Substitutions in a minibinder against Kluyveromyces putative uridine kinase YDR020C

The starting design is a 65-residue minibinder that rests two helices and their connecting loop against a mostly helical site on the putative uridine kinase YDR020C from Kluyveromyces.

Target sequence: MSRPIVINIASGHYAGAEQISESIKEKLQGIFKHEIKMINLNERAISPKQYSDKDYDFNKIIKEIECLPSTSGLVIVLVYGCYSIYDAKLNELSSLKVYVDSDGDKRLINMINQESVNASEELAACITHYMDRLRPEMIKYVEPSKAHADIILPSMNDNLGTAIIVDGIVKVVEQHQGGELKESPTLFPHLDFNIERLEMESERYYDLS

Starting design: GDEEKFEIGELLYKYAKEFAKEDEIGRAIARIILKAVEEVYEEVKDPEHKAILEDRIKELRELLN

Predicted complex (target, then binder):
Amino acid sequence: MSRPIVINIASGHYAGAEQISESIKEKLQGIFKHEIKMINLNERAISPKQYSDKDYDFNKIIKEIECLPSTSGLVIVLVYGCYSIYDAKLNELSSLKVYVDSDGDKRLINMINQESVNASEELAACITHYMDRLRPEMIKYVEPSKAHADIILPSMNDNLGTAIIVDGIVKVVEQHQGGELKESPTLFPHLDFNIERLEMESERYYDLS
Amino acid sequence: GDEEKFEIGELLYKYAKEFAKEDEIGRAIARIILKAVEEVYEEVKDPEHKAILEDRIKELRELLN
Repeated sequence: MSRPIVINIASGHYAGAEQISESIKEKLQGIFKHEIKMINLNERAISPKQYSDKDYDFNKIIKEIECLPSTSGLVIVLVYGCYSIYDAKLNELSSLKVYVDSDGDKRLINMINQESVNASEELAACITHYMDRLRPEMIKYVEPSKAHADIILPSMNDNLGTAIIVDGIVKVVEQHQGGELKESPTLFPHLDFNIERLEMESERYYDLS
Repeated sequence: GDEEKFEIGELLYKYAKEFAKEDEIGRAIARIILKAVEEVYEEVKDPEHKAILEDRIKELRELLN
């Protein structure tokens, strides 16, 4: 009956795709009762890891989304992880593609904190892994996929941008229930403009205070 | 052992130098690493290893000043 509304949320490693996705889920649950499914692509990596797109079977991921249980109700699927906007066929399913950006090597700071690195030996290993594996993967495969995003959030802590994404999803859901559009809405240029303007105004206000 | 701790300190020093040349975030990372080099210095017992790490710490403090 209804196909799921698919929202794709990507970032580099430790750059906030998971945190943003959880925040969106929580806000949507406060707004409506539609079922929200979470698919973490980072958990779908094939072992042993090559730190590349070869770690993922995108056709299998697409079949997983297409085979989600169909009910009389609408399902919203949040697909998140580093490669969530990498594959063209996966992107064709998407109603909205988000990339959560990060300044410089802030991802390494996030990694150190999230992994609770406390000893010099752990720190050396952490930085070595980041420099040898994660950073090259991000540069070669993940960061170029940002070009496919409809919306770019400048950080994982962007509450204004997250709220705008939530509002956009609600409008897509309303349009789906209204039956006027049969394809993904074309809101991303307008939504992208609004997010950038709101962020600029917010930054100017904080700088003045 | 002592030699393994010293090698960790040297590796951390090299990374701290790399990040210290970057932007504000890189310099913040370098300061985190400097603290770890200082901890290695306190743990290392060989006088030659300590002298080398002391010079490394001084250099990093100057870079991050």

On the binder's first helix, Ile8, Leu12, Tyr15 and Phe19 lie along target residues from Ser120 to Met131, with Phe19 also reaching target Asp105 and Leu108. Binder Glu22 sits in the loop, and Ile25, Ile29, Ile33 and Ala36 face the target from the second helix. All structures and outcomes here are computed predictions, not laboratory measurements. Each step modifies the binder and is compared with the incumbent, the best design so far.

Step 1. The pair p.Tyr15Glu and p.Phe19Trp is a predicted loser for binding, by a wide margin. Binder Tyr15 packs against target Ile127 and Met131 and hydrogen-bonds to Thr128, while binder Phe19 covers target Asp105, Leu108 and Met131. The variant cannot be placed reliably. A charge beside nonpolar surface or an oversized ring could each be responsible.

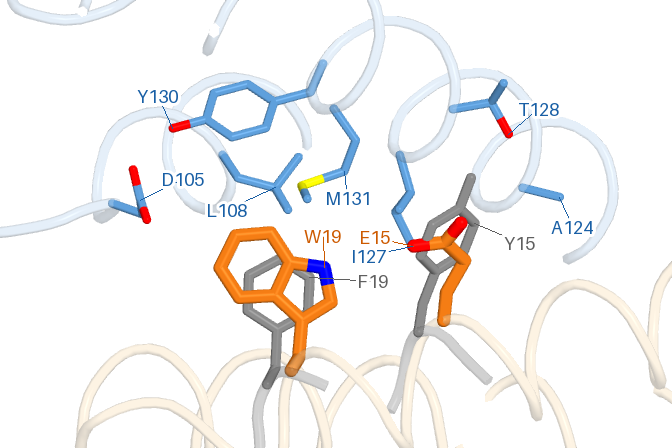
Substitutions p.Tyr15Glu and p.Phe19Trp near target Leu108, Ile127, Thr128 and Met131, with old side chains gray, new ones orange and target residues blue. In every panel, a dashed line is a polar contact in that particular model; some don't hold up in repeat predictions, and the text doesn't count them.

Step 2. Versus the incumbent, the p.Ile33Trp variant is predicted to be a much weaker binder. Ile33, on the binder's second helix, rests against target Ile127, and with tryptophan no dependable pose emerges. The indole is probably too bulky for the space.

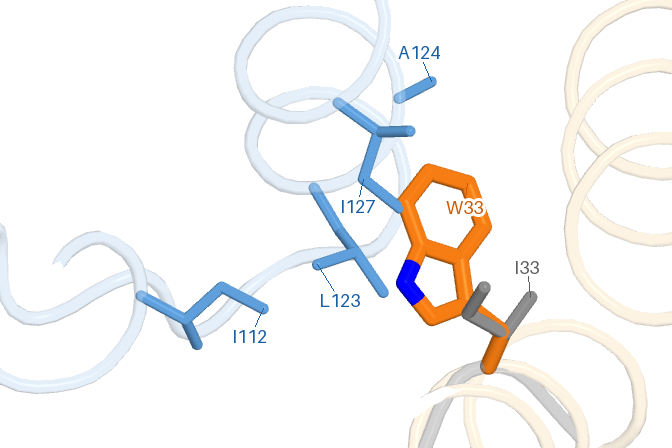
Substitution p.Ile33Trp, laid onto the earlier pose, near target Ile112, Leu123 and Ile127.

Step 3. With p.Ile25Asn and p.Ile29Leu, the interface is predicted to bind better, and both are carried forward. Binder Ile25 lies against target Asp103 and Lys106, whereas Asn25 packs against Asp103 and hydrogen-bonds to it. Binder Leu29 keeps the isoleucine's contacts with target Asp105, Leu108 and Ile109. An amide plausibly suits the charged patch, enough to offset binder Asp23 now lying near target Asp105, but neither substitution can be credited alone.

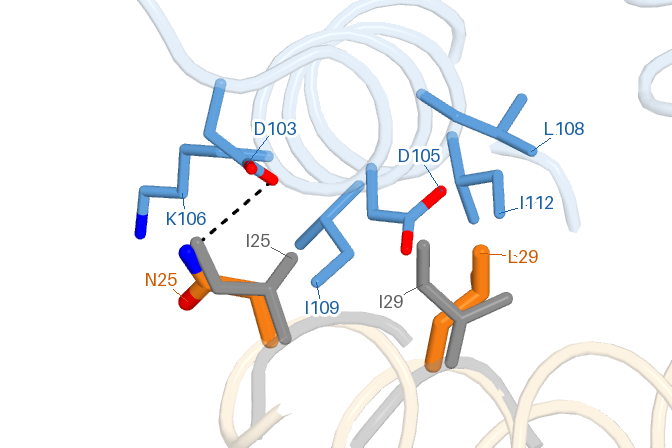
Substitutions p.Ile25Asn and p.Ile29Leu near target Asp103, Lys106, Leu108 and Ile109.

Step 4. The modelled interface after p.Leu29Asn is far less stable. Binder Leu29 sits against the aliphatic target residues Leu108 and Ile109, and the asparagine variant has no well-defined placement. A polar side chain likely gives up this hydrophobic packing and finds little to replace it.

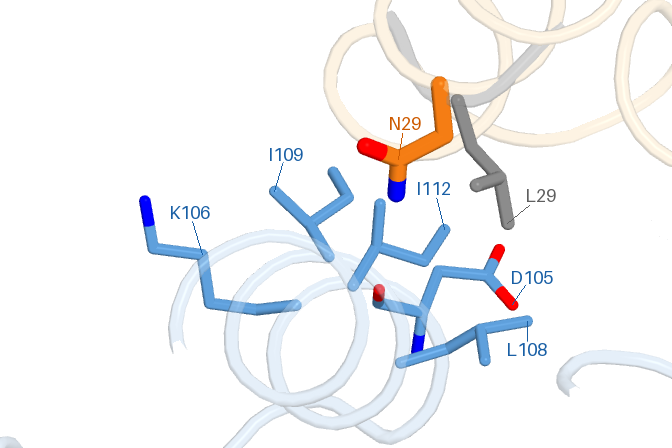
Substitution p.Leu29Asn, laid onto the earlier pose, near target Asp105, Leu108 and Ile109.

Step 5. Engineered into the incumbent, p.Ile8Val greatly tightens predicted binding and is retained. Both side chains, near the start of the binder's first helix, touch target Ser120 and Glu121, so the contacts do not explain the gain. The shorter valine may let the helix sit more comfortably.

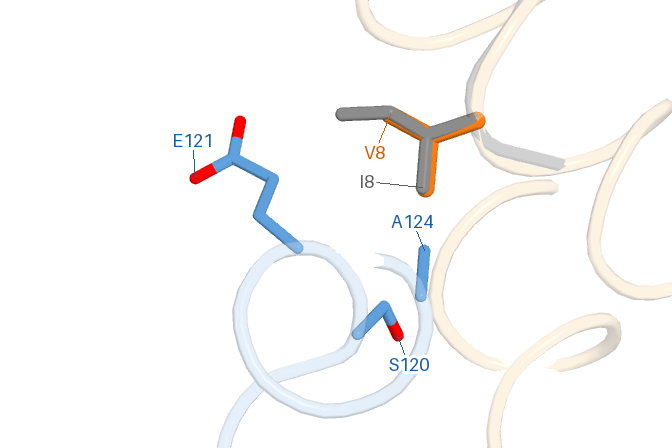
Substitution p.Ile8Val near target Ser120, Glu121 and Ala124.

Step 6. Predicted binding after p.Phe19Met is far worse than that of the incumbent. Binder Phe19 packs against target Asp105 and Leu108, and methionine leaves the pose uncertain. Together with step 1, this suggests that the site needs the size and flat shape of a phenyl ring as well as its hydrophobicity.

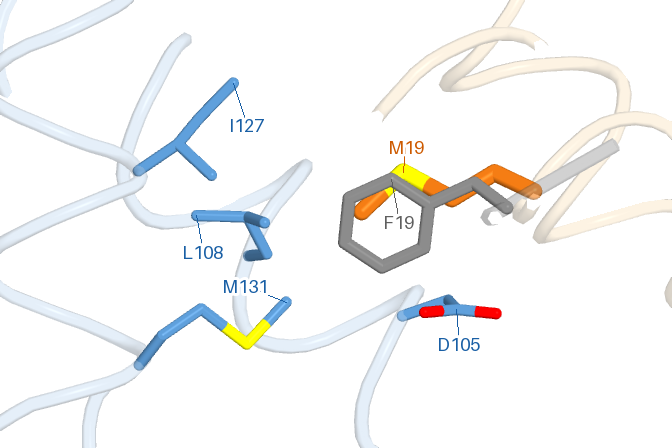
Substitution p.Phe19Met near target Asp105, Leu108 and Met131.

Step 7. The p.Tyr15Asn substitution counts as a heavy loss in predicted binding. Binder Asn15 still touches target Ile127 but lacks the tyrosine's hydrogen bond to Thr128, and new packing between binder Leu11 and target Ala124 does not compensate. Tyrosine probably works by combining a broad ring with a hydroxyl at the right reach.

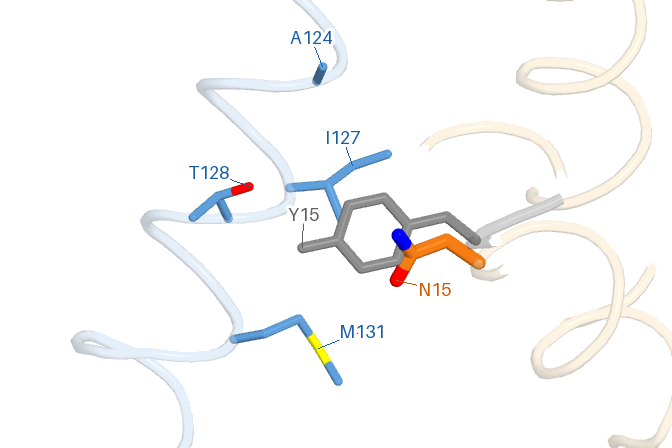
Substitution p.Tyr15Asn near target Ala124, Ile127 and Thr128.

Step 8. Against the incumbent, the p.Leu11Met variant is probably the weaker binder. Leucine and methionine at this first-helix position both only graze target Ala124 and Thr128, and the variant even adds packing between binder Ile32 and target Ile109. The contacts leave the decline unexplained.

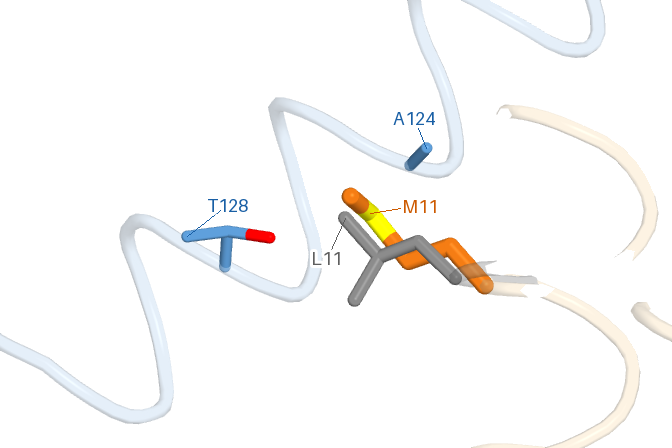
Substitution p.Leu11Met near target Ala124 and Thr128.

Step 9. For the p.Leu11Ser variant, the interface is expected to bind much worse. Binder Ser11 loses the light touch on target Ala124 and keeps only that on Thr128, a small change for so large a decline. Leucine may support the binder's own helix or shelter neighboring contacts in a way that a small polar residue cannot.

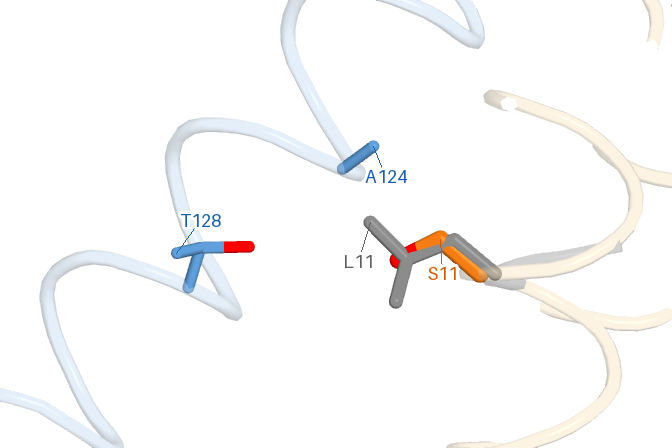
Substitution p.Leu11Ser near target Ala124 and Thr128.

Step 10. After p.Asn25Asp and p.Glu39Tyr, the predicted interface is much less stable. In the incumbent, binder Asn25 hydrogen-bonds to target Asp103 and binder Glu39 to target Ser120, while the variant has no trustworthy pose. Aspartate would replace a hydrogen-bond donor with a negative charge facing another, and tyrosine may fit poorly near Ser120. Their effects cannot be separated.

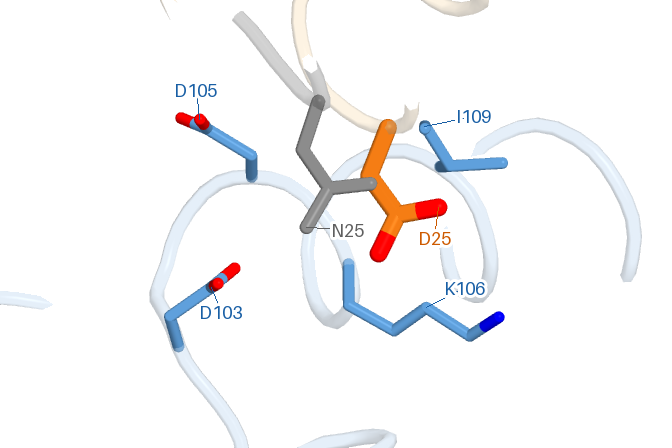
Substitution p.Asn25Asp near target Asp103, Asp105 and Lys106.

Step 11. Introduced together, p.Leu11Ile and p.Ala36Ser loosen predicted binding, and the incumbent stands. Binder Ile11 brushes target Ala124 but no longer Thr128. Binder Ala36 packs against target Ser120 and hydrogen-bonds to it through the backbone, whereas Ser36 offers a side-chain hydrogen bond in place of both. That exchange may be unfavorable, although this step does not isolate it.

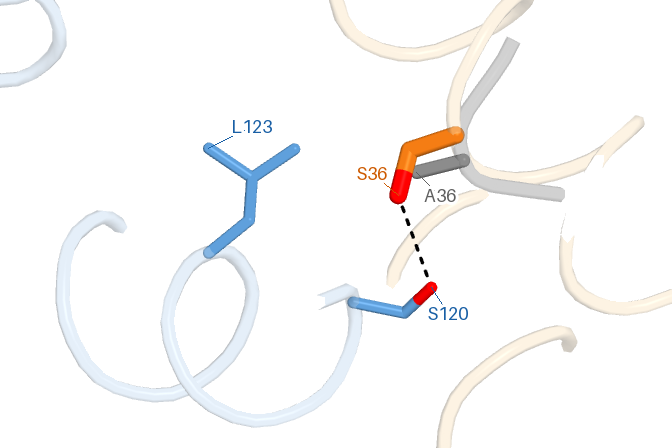
Substitution p.Ala36Ser near target Ser120 and Leu123.

Step 12. Computed binding after p.Glu22Arg is better than that of the incumbent, and the variant replaces it. In the binder's loop, Glu22 lies close to the similarly charged target Asp105. Arg22 forms a salt bridge with that aspartate, though it also approaches the positive target Arg135, and binder Ile32 gains packing against target Ile109. Pairing with Asp105 appears to outweigh the new repulsion.

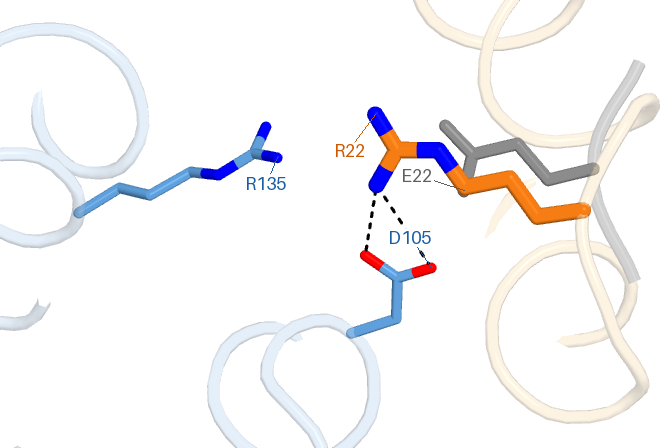
Substitution p.Glu22Arg near target Asp105 and Arg135.

Step 13. The p.Leu12Phe substitution is a predicted loser by a large margin. Binder Phe12 touches target Ser120, Leu123 and Ala124, as leucine does, but its surroundings shift. Binder Tyr15 and Ala36 lose their hydrogen bonds to target Thr128 and Ser120, and binder Val8 leaves target Glu121. New packing of binder Tyr15 against target Met131 and binder Leu29 against target Asp105 does not make up for this. The ring probably pushes the helices out of position.

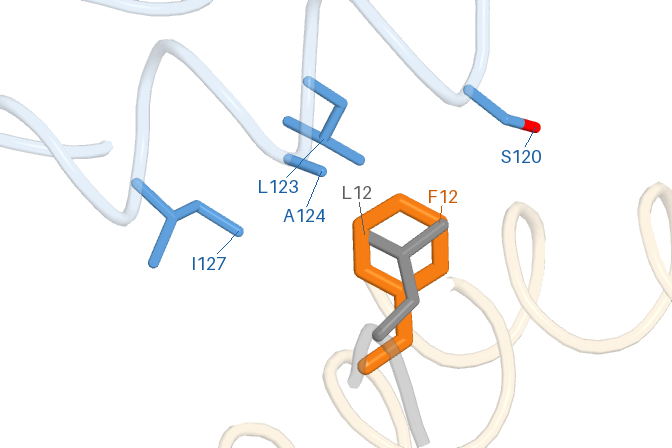
Substitution p.Leu12Phe near target Ser120, Leu123 and Ala124.

Step 14. Versus the incumbent, the p.Leu11Ile variant is predicted to be about as good a binder, and it is not adopted. Like leucine, binder Ile11 skims target Ala124 and Thr128, so a branched aliphatic residue seems sufficient here. This points to p.Ala36Ser as the likelier cause of the decline in step 11, although the incumbent has since changed.

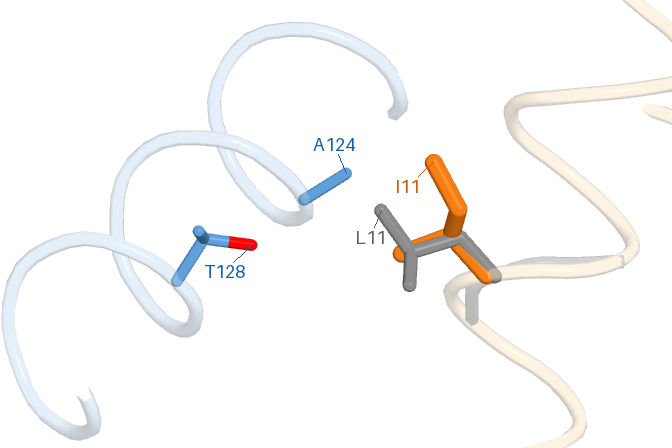
Substitution p.Leu11Ile near target Ala124 and Thr128.

Step 15. With p.Leu12Ile and p.Arg22Lys, the modelled interface binds far worse. Binder Lys22 keeps the salt bridge to target Asp105 and remains near Arg135. Binder Ile12, however, retains only target Ala124, losing Ser120 and Leu123, and the hydrogen bonds from binder Tyr15 and Ala36 disappear as in step 13. The pattern suggests that leucine's shape matters at position 12, but a contribution from lysine cannot be excluded.

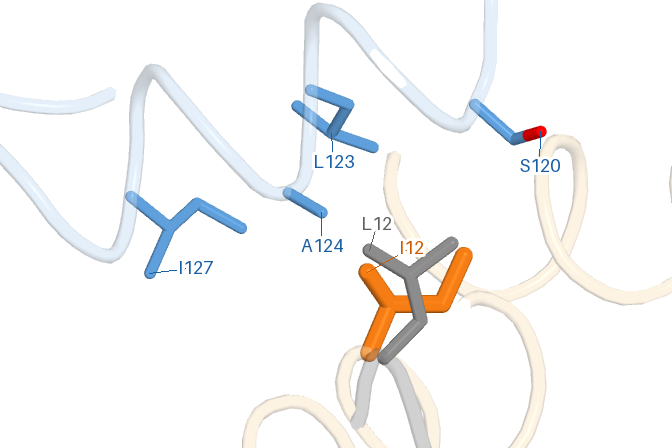
Substitution p.Leu12Ile near target Ser120, Leu123 and Ala124.

Step 16. The interface after p.Tyr15Val and p.Leu29Arg is predicted to be far less stable. The binder adopts a different pose, in which Val15 trades target Ile127 and Thr128 for Asp105, Leu108 and Ile109. Binder Arg29 leaves target Leu108 and Ile109 to lie against Ile112 and Leu123, hydrogen-bonding to Asn113, Asn118 and the Val117 backbone. These new bonds apparently cannot replace the original packing, and either substitution could drive the move.

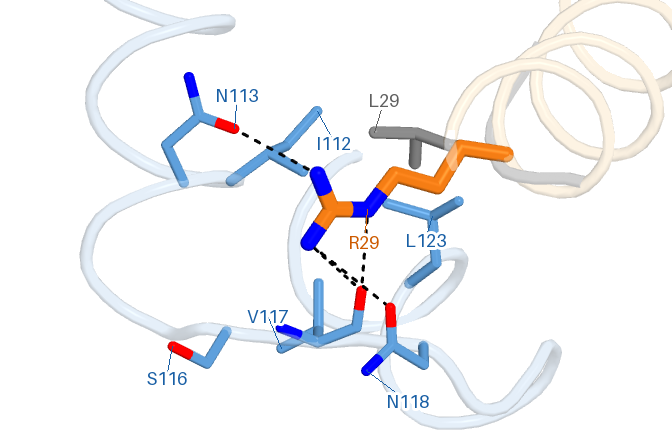
Substitution p.Leu29Arg near target Ile112, Asn113, Val117, Asn118 and Leu123, with the old binder laid onto the new pose.

Step 17. Engineered into the present incumbent, p.Leu29Asn sharply loosens predicted binding. As in step 4, removing the binder leucine that packs against target Leu108 and Ile109 leaves no reliable pose. The substitutions adopted since then do not appear to relieve the need for a hydrophobic residue here.

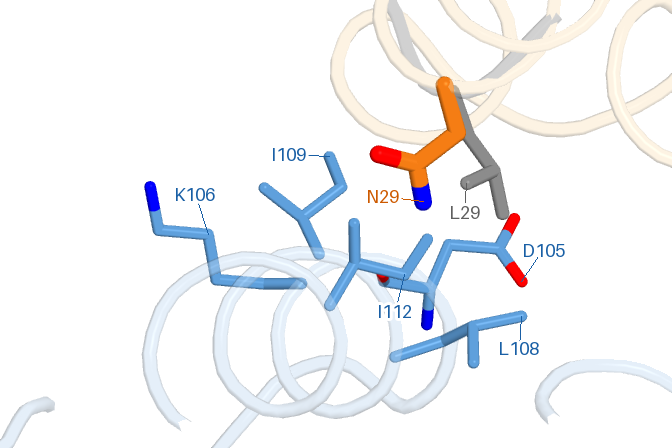
Substitution p.Leu29Asn, laid onto the earlier pose, near target Leu108, Ile109 and Ile112.

The best design overall is that of step 12, carrying p.Ile8Val, p.Glu22Arg, p.Ile25Asn and p.Ile29Leu. Its interface is modelled with confidence, and it is predicted to bind far better than the starting design.

Final design: GDEEKFEVGELLYKYAKEFAKRDENGRALARIILKAVEEVYEEVKDPEHKAILEDRIKELRELLN

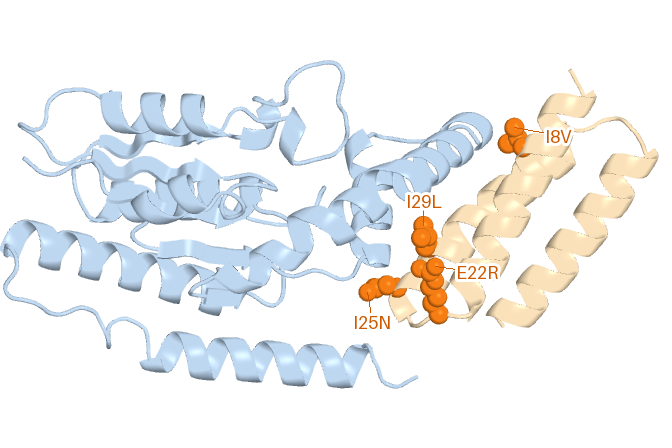
The whole final complex, with the target pale blue, the binder pale orange and side chains that differ from the start shown as orange spheres.

The predictions favor a closely fitted hydrophobic center. On the binder's first helix, this means valine at 8 against target Ser120 and Glu121, leucine at 12 against target Leu123 and Ala124, tyrosine at 15 spanning target Ile127 and Thr128, and phenylalanine at 19 against target Leu108. Binder position 11 accepts leucine or isoleucine. On the second helix, they favor leucine at 29 against target Leu108 and Ile109, isoleucine at 33 against target Ile127 and, more tentatively, alanine at 36 beside target Ser120.

At the acidic edge of the site, the predictions favor arginine at binder position 22 opposite target Asp105. Asparagine at 25 appears to suit target Asp103, though it arrives only alongside Leu29. Choices to avoid are larger rings at binder positions 12 and 33, methionine at 11 or 19, small polar residues at 11, 15 and 29, and probably negative charges facing the target's aspartates.